The target is a protein of the AhpC/TSA family, or possibly one domain of it. The binder is a helical minibinder of 90 residues.

Target sequence: MKKYSIIFIFLLTIIACNKRKLSEDEEHLNMYFNEKQHTDLSKLNNYFIVVISGNCGSCTEKTIKFLKQLGDRKNYKFSDYKKIVIIPRNNSEVLDSMKNTNIEFIVDEGFELEKYGVNFQRNAFFEFKKSQLFYKDWLYLDNVDTISKKYGFILK

Starting binder: PPESLSEEEQREIRERVAALREKVEAIQADPGVSAEEIEAAIAEIDALYAELNKLFDPGLGNPEMENFLDAQNKALRLLVIALDDKLKAL

Structure prediction before any mutation:
Amino acid sequence: MKKYSIIFIFLLTIIACNKRKLSEDEEHLNMYFNEKQHTDLSKLNNYFIVVISGNCGSCTEKTIKFLKQLGDRKNYKFSDYKKIVIIPRNNSEVLDSMKNTNIEFIVDEGFELEKYGVNFQRNAFFEFKKSQLFYKDWLYLDNVDTISKKYGFILK
Amino acid sequence: PPESLSEEEQREIRERVAALREKVEAIQADPGVSAEEIEAAIAEIDALYAELNKLFDPGLGNPEMENFLDAQNKALRLLVIALDDKLKAL
């Protein structure tokens, strides 16, 4: 009884810390979009935001494959999600590889997103549900495969 | 693509970043700098940033190399931020 109560309290503390981290990322993204992109994210319902940092070519190749599948697939759970990708300036290779997708691209001139506290060291994936940040993870080699499977895809 | 950089390669990268830092500092101190000069400096930094990003693979399991490249990439991002702020002030 006493042992299980301590474990339960510890689990609640971990859950609360994770929710606080998501709330901070949500606030930073809301401020960035409002101030730099003139977009009120609270008016969007369900959507993905992907940040491509430009720090890993092979991670980005896998990220592009995942994003193409998200953008092209029809009649599935996430078909109606808006898909937003933020890239650093002068990344025409990513833009060219994705030009015929249902994805909105934002070029982040001068790494403004980092000024708002969103980490630019790794590619990042954000899922918003009912206008709230629901899930956040990194998009590096092994993790892209895991996230792809979570959303119903297997990458080659 | 190489999984690690030699000590000489790492030193060369640090020297290139330091040279860009000196250039950015000179631009920041120059009230007569043109937008074209600032944009040219940004392009130099973008080129090195892109070069380093081809070397960066966090899946290789080399934390010292990851830390080195993260530090250089962060330094380059801060230099672009400084130049972009200067450009906006023109």
């Amino acid at each position: 009884m006493k042992k299980y109560s301590i474990i339960f309290i510890f689990l609640l503390t971990i859950i609360a810390c994770n929710k606080r981290k998501l709330s901070e990322d949500e606030e930073h993204l809301n401020m960035y979009f409002n101030e730099k992109q003139h977009t009120d994210l609270s008016k969007l319902n369900n959507y993905f935001i992907v940040v491509i940092s430009g720090n890993c070519g092979s991670c980005t190749e896998k990220t592009i494959k995942f994003l193409k599948q998200l953008g092209d697939r029809k009649n599935y759970k996430f078909s109606d999600y808006k898909k937003i990708v933020i890239i650093p300036r002068n990344n025409s290779e990513v833009l060219d590889s994705m030009k015929n997708t249902n994805i909105e691209f934002i070029v982040d001139e001068g790494f403004e997103l980092e000024k708002y506290g969103v980490n630019f060291q790794r590619n990042a994936f954000f899922e918003f549900k009912k206008s709230q940040l629901f899930y956040k993870d990194w998009l590096y080699l092994d993790n892209v495969d895991t996230i792809s499977k979570k959303y119903g895809f297997i990458l080659k | 693509p190489p999984e690690s950089l030699s000590e000489e390669e790492q030193r060369e990268i640090r020297e290139r970043v330091a040279a860009l830092r000196e250039k950015v500092e000179a631009i920041q101190a120059d009230p007569g700098v043109s937008a074209e000069e600032i944009e040219a400096a940004i392009a130099e930094i973008d080129a090195l940033y892109a070069e380093l990003n081809k070397l960066f693979d966090p899946g290789l399991g080399n934390p010292e190399m990851e830390n080195f490249l993260d530090a250089q990439n962060k330094a380059l991002r801060l230099l672009v931020i400084a130049l972009d702020d200067k450009l906006k002030a023109l």

The site on the target includes a stretch from S53 to S58, a loop carrying R89 and N90, the segment from E109 to K115, and a loop with F120, Q121 and R122. The binder meets it with its second and third helices.

All structures and effects here come from a computer model of the interface, not from measurement. Each step makes one or two swaps in the reference, the best design so far, and is compared with it.

## Step 1: N53D

Binder N53, in helix 2, hydrogen-bonds to the backbone of target G54 and packs against G54 and N55. What happens when its amide becomes an acid?

Prediction: Binding is weaker, and the model finds no reliable pose. Aspartate has nearly the same shape, but it is charged and cannot donate a hydrogen bond, which probably suits this stretch of backbone poorly.

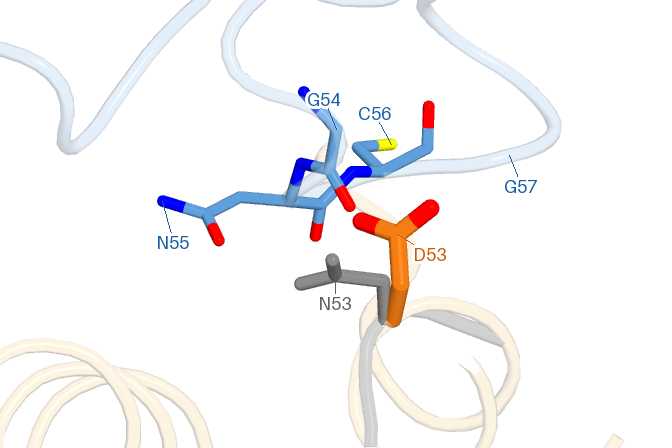
N53D laid onto the reference pose near target G54, N55, C56 and G57, with the old side chain gray, the new one orange and target residues blue. In every panel, a dashed line is a polar contact in that particular model; the discussion ignores those that don't recur across predictions.

## Step 2: P58L

Binder P58, in helix 2, has no lasting contact with the target. Does leucine here make a difference?

Prediction: The variant is predicted to bind more tightly, and P58L enters the reference. L58 makes no lasting contact either. Binder D70 gains a hydrogen bond to target Q121, while binder Y49 loses one to the backbone of target S53. These contacts do not clearly explain the gain; removing proline may let the helix settle differently.

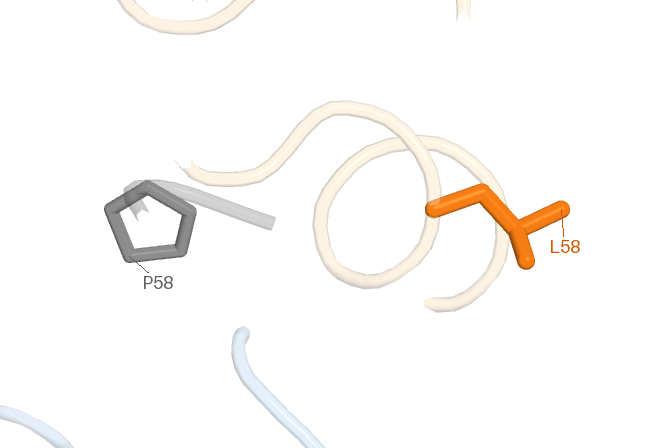
P58L, with the old binder laid onto the new pose and no target residue near enough to draw.

## Step 3: F56H

Binder F56, in helix 2, packs against target C56 and R122. How does a smaller, more polar ring fare?

Prediction: The swap is predicted to diminish binding. H56 only grazes target N55, C56 and R122. Binder Y49 and N73 pick up hydrogen bonds to the target, but these apparently cannot make up for the phenyl ring's packing.

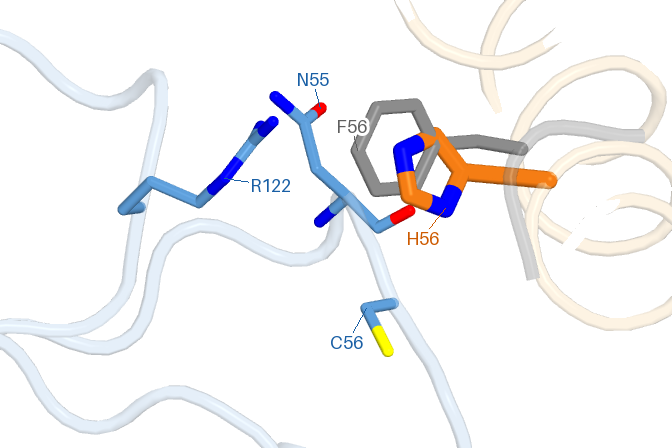
F56H beside target N55, C56 and R122.

## Step 4: F56W and K74R

Binder F56, which lies against target C56 and R122, becomes tryptophan. In helix 3, binder K74, which just brushes target E114, becomes arginine. What do the larger side chains bring?

Prediction: Predicted binding is much weaker, with no dependable pose. The indole may be too bulky for its place, but its effect cannot be separated from that of K74R.

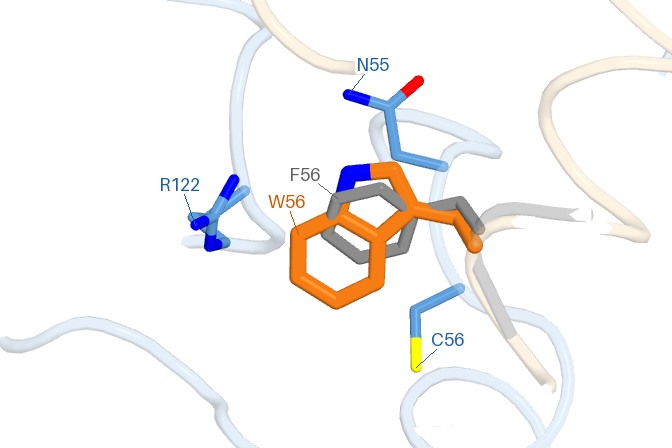
F56W beside target N55, C56 and R122.

## Step 5: N53S and D70Y

Binder N53 hydrogen-bonds to target G54 and packs on N55. Binder D70, in helix 3, packs on and hydrogen-bonds to target Q121 and forms a salt bridge with R122. How do serine and tyrosine compare?

Prediction: The pair is predicted to bind more weakly. S53 of the binder keeps the bond to target G54 but loses the packing. Y70 rests on target N55 and Q121 without aspartate's hydrogen bond or salt bridge. Binder K74 gains a salt bridge to target E114, while binder Y49, F56 and R77 lose packing. Giving up the acid facing R122 is a plausible cost, though either swap could be responsible.

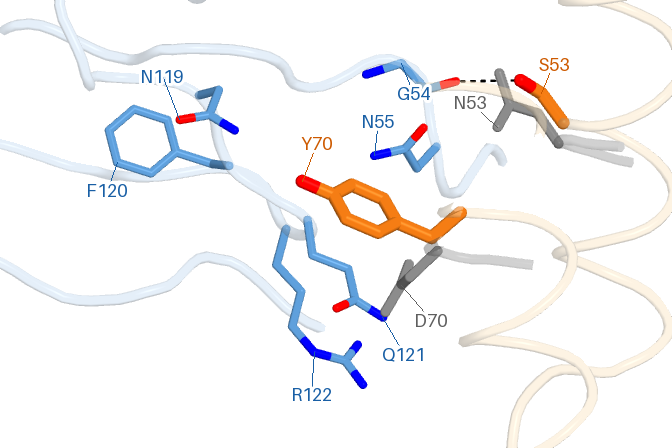
D70Y and N53S with target G54, N55, N119, F120, Q121 and R122.

## Step 6: Y49V

Binder Y49, in helix 2, packs against target F111. Will valine, a small hydrophobic residue, serve?

Prediction: Predicted binding is far weaker, and no convincing pose remains. Valine is probably too short to reach F111, and it has neither a ring nor a polar tip.

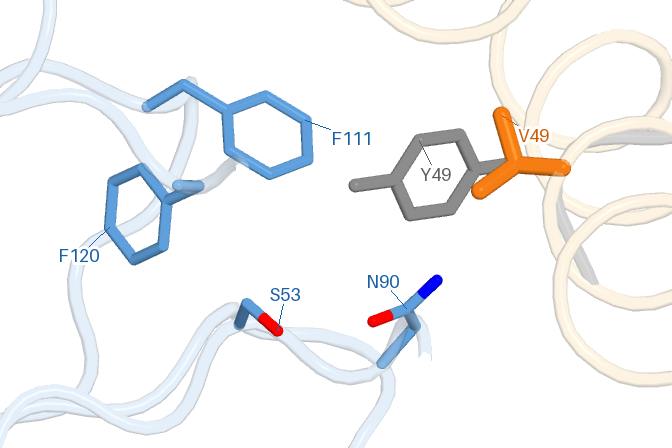
Y49V laid onto the reference pose near target S53, N90, F111 and F120.

## Step 7: I81L

Binder I81, in helix 3, packs against target F111 and K115. Does it matter if its isomer, leucine, takes over?

Prediction: This is predicted to diminish binding sharply, leaving the model unable to place the binder reliably. Size and hydrophobicity hardly change, so shape is the likely cause. Isoleucine branches closer to the backbone, which may be what fits against F111.

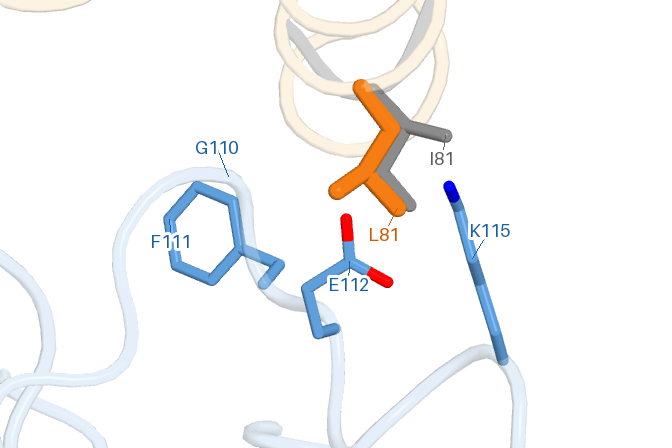
I81L laid onto the reference pose near target G110, F111, E112 and K115.

## Step 8: F56L and R77N

Binder F56 packs on target C56 and R122. Binder R77, in helix 3, lies against target F111, E114 and F120 and forms a salt bridge with E114. What follows when both are made smaller?

Prediction: The variant is predicted to bind much more weakly and has no trustworthy pose. Asparagine lacks arginine's reach and charge, and leucine lacks a flat ring. Either loss, or both, could account for it.

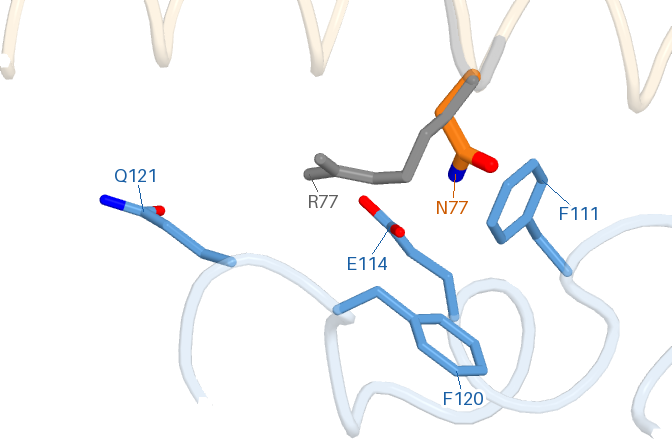
R77N laid onto the reference pose near target F111, E114, F120 and Q121.

## Step 9: N53K

Binder N53 bonds to the backbone of target G54 and packs on N55. What about a long, positive side chain here?

Prediction: Predicted binding is much weaker, without a reliable pose. Lysine can donate hydrogen bonds but is probably too long for so close an approach. Together with N53D, this suggests a preference for a compact, neutral, polar residue.

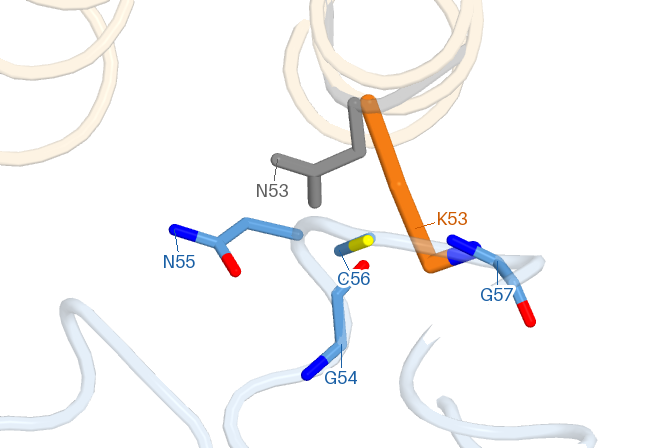
N53K laid onto the reference pose near target G54, N55, C56 and G57.

## Step 10: D84T

Binder D84, in helix 3, packs on target G110 and sits near target E112, another acid. What does threonine do?

Prediction: The swap is predicted to boost binding, and D84T joins P58L in the reference. T84 still packs on G110 but carries no charge. Relief of the repulsion with E112 is the likely benefit, even though binder K88 now lies near the like-charged target K36.

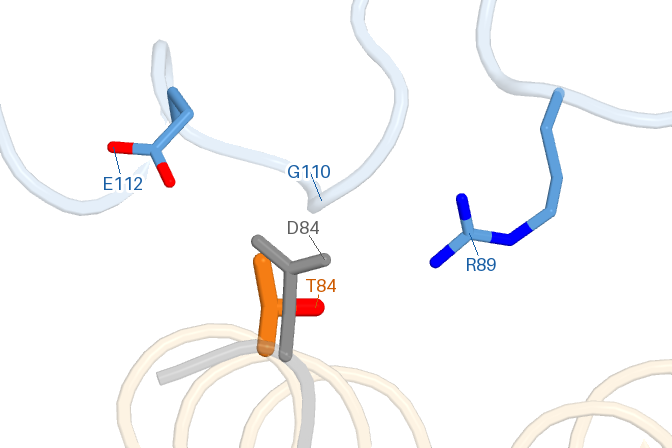
D84T with target R89, G110 and E112.

## Step 11: I42Y and R77I

Binder I42, in helix 2, packs on target R89. Binder R77 packs on target F111, E114 and F120 and pairs with the charge of E114. How do tyrosine and isoleucine fare in their places?

Prediction: Predicted binding is far weaker, and the pose becomes uncertain. Isoleucine is hydrophobic but short and cannot form the salt bridge. Both variants lacking R77 have lost their pose, which casts suspicion on that change, although each carries a second swap.

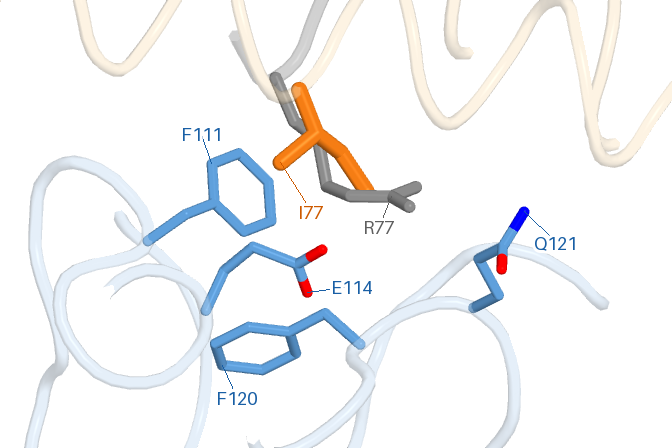
R77I with target F111, E114, F120 and Q121.

## Step 12: F56H

Binder F56 still packs on target C56 and R122. Does histidine behave differently now that the reference carries D84T?

Prediction: Once again the variant is predicted to bind more weakly. H56 packs on target N55 and C56 but not R122. Binder Y49 gains a hydrogen bond to target N55, and binder L60 loses its packing on target L141. In both tests histidine gives up packing on R122, suggesting that phenylalanine covers this spot better.

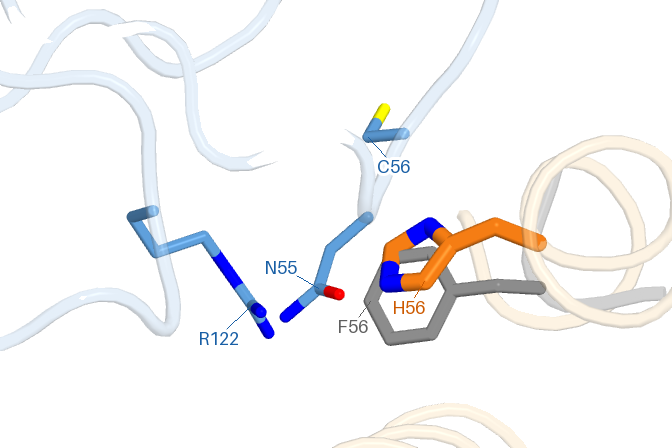
F56H with target N55, C56 and R122.

## Step 13: Y49E and D57E

Binder Y49 packs on target F111, and binder D57, in helix 2, hydrogen-bonds to the backbone and side chain of target S58. What if both become glutamate?

Prediction: The pair is predicted to diminish binding greatly, and no dependable pose is found. Like Y49V, Y49E removes the ring beside F111, and it adds a charge there. The longer acid at 57 may also overshoot S58, so the blame cannot be divided.

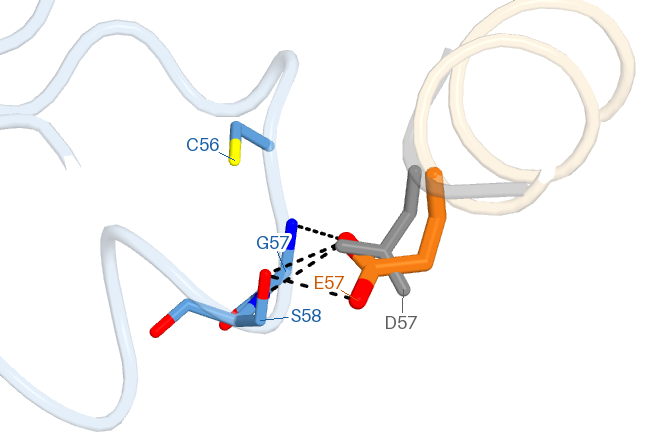
D57E with target C56, G57 and S58.

## Step 14: N73F and K88E

In helix 3, binder N73 only skims target N55. Binder K88 forms a salt bridge with target E112 but also lies near target K36. What comes of adding a ring at 73 and reversing the charge at 88?

Prediction: Predicted binding is stronger, and the reference takes both swaps. F73 packs on target N55, while E88 has no persistent contact. Binder Y49 trades its packing on target F111 for packing and a hydrogen bond with N55. Fuller coverage of N55 or relief of the repulsion with K36 may outweigh the lost salt bridge, but neither swap is tested alone.

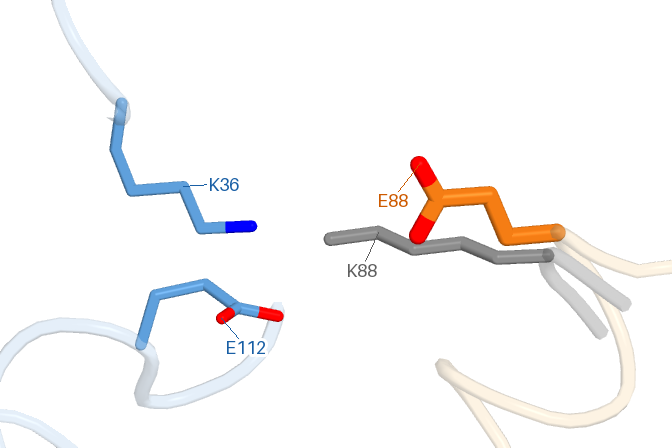
K88E with target K36 and E112.

## Step 15: I42Y

Binder I42 now makes only a glancing contact with target R89. What does tyrosine do on its own?

Prediction: This variant is predicted to bind more tightly and becomes the reference. Y42 packs on R89, plausibly because a broad ring suits arginine's flat, charged end. Binder V80 gains packing on target R89 and G110, and binder N53 exchanges packing on target N55 for a hydrogen bond to its backbone. This points to R77I as the problem in step 11, though the reference has changed since.

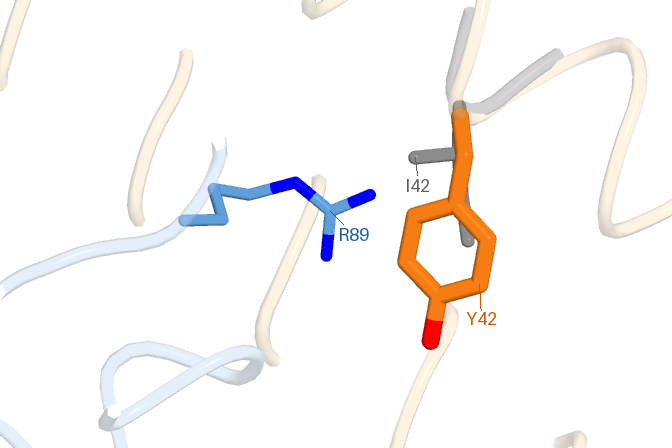
I42Y beside target R89.

## Step 16: E66F

Binder E66, in helix 3, forms a salt bridge with target R122. How does a ring fare against this arginine?

Prediction: Predicted binding is much weaker. F66 packs on R122, but the salt bridge is gone, as are the hydrogen bonds from binder Y49 and N53 to target G54 and N55. Some new packing on N55 and a salt bridge from binder E39 to target R89 do not compensate. The charge pair probably helps hold the neighboring contacts in register.

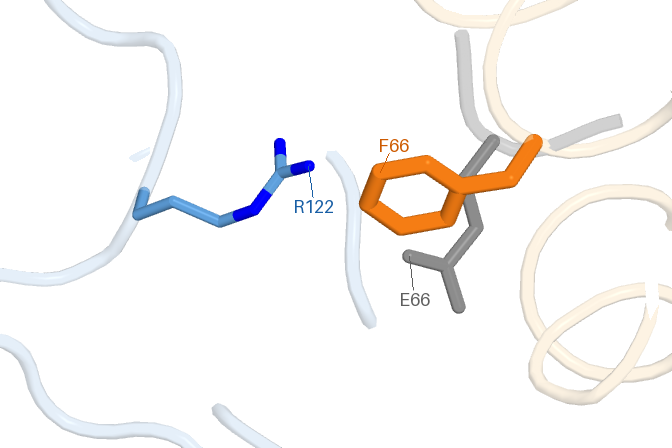
E66F beside target R122.

## Step 17: Y49W and D70E

Binder Y49 hydrogen-bonds to target N55 and packs on N55 and F111. Binder D70 packs on and hydrogen-bonds to target Q121 and pairs with R122. What happens when each grows but keeps its character?

Prediction: The swaps are predicted to diminish binding. W49 stays on F111 but leaves N55, bonding to the backbone of target G54 instead. E70 keeps the packing and salt bridge but loses the hydrogen bond to Q121. Binder N53 shifts a backbone bond from target N55 to C56, binder D57 gains a bond to target S58, and binder D46 loses packing on target N90. Either larger side chain may disturb the fit.

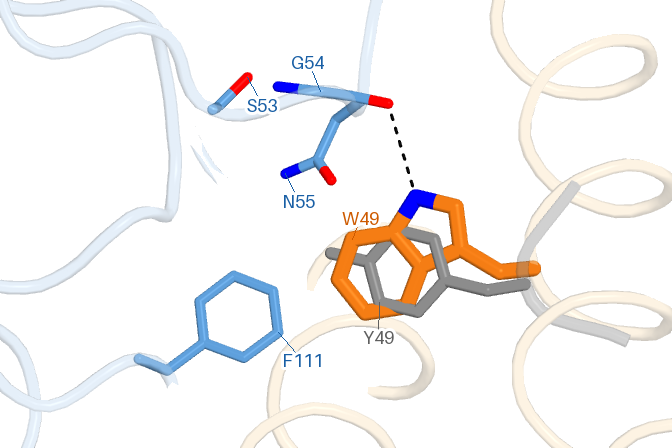
Y49W with target S53, G54, N55 and F111.

## The final design

The best design is the reference from step 15, carrying I42Y, P58L, N73F, D84T and K88E. It is predicted to bind far more tightly than the starting binder, and the model is confident of its interface.

Final binder: PPESLSEEEQREIRERVAALREKVEAIQADPGVSAEEIEAAYAEIDALYAELNKLFDLGLGNPEMENFLDAQFKALRLLVIALTDKLEAL

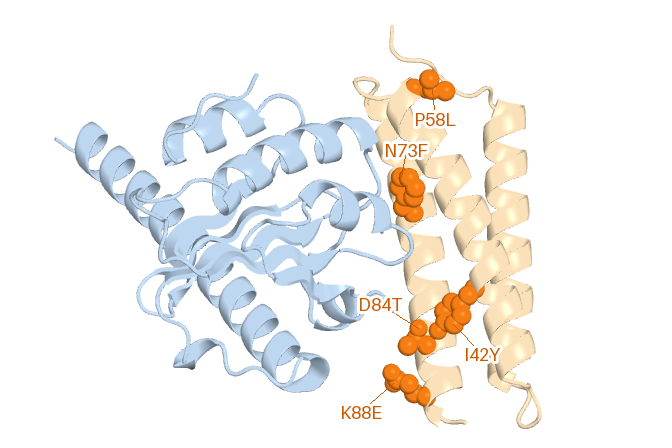
The whole final complex, with the target pale blue, the binder pale orange and side chains that differ from the start as orange spheres.

## What this target wants

The predictions favor closely fitted packing around target F111, supplied by binder Y49, R77, V80 and I81. Position 49 appears to need an aromatic ring, and 81 isoleucine's particular shape. Position 77 seems to need a long, positive side chain that also pairs with target E114, though that evidence comes from double swaps.

Along target G54 to S58, they favor a neutral amide at binder 53 for backbone hydrogen bonds and phenylalanine at 56 against target C56 and R122. Binder D57 adds hydrogen bonds, and F73 covers target N55, although neither position is tested alone. Target R122 is best met by the acids at binder 66 and 70, and target R89 by tyrosine at 42 beside the salt bridge from binder D46. Near target G110 and E112, a small neutral residue is favored at 84. Leucine at 58 is favored over proline without steadily touching the target.

The predictions argue against charge at 53 or an acid at 84, against shortening 49 or 77, and against trading the salt bridges to R122 for rings. Even swaps that look conservative, such as I81L and N53D, can cost predicted binding.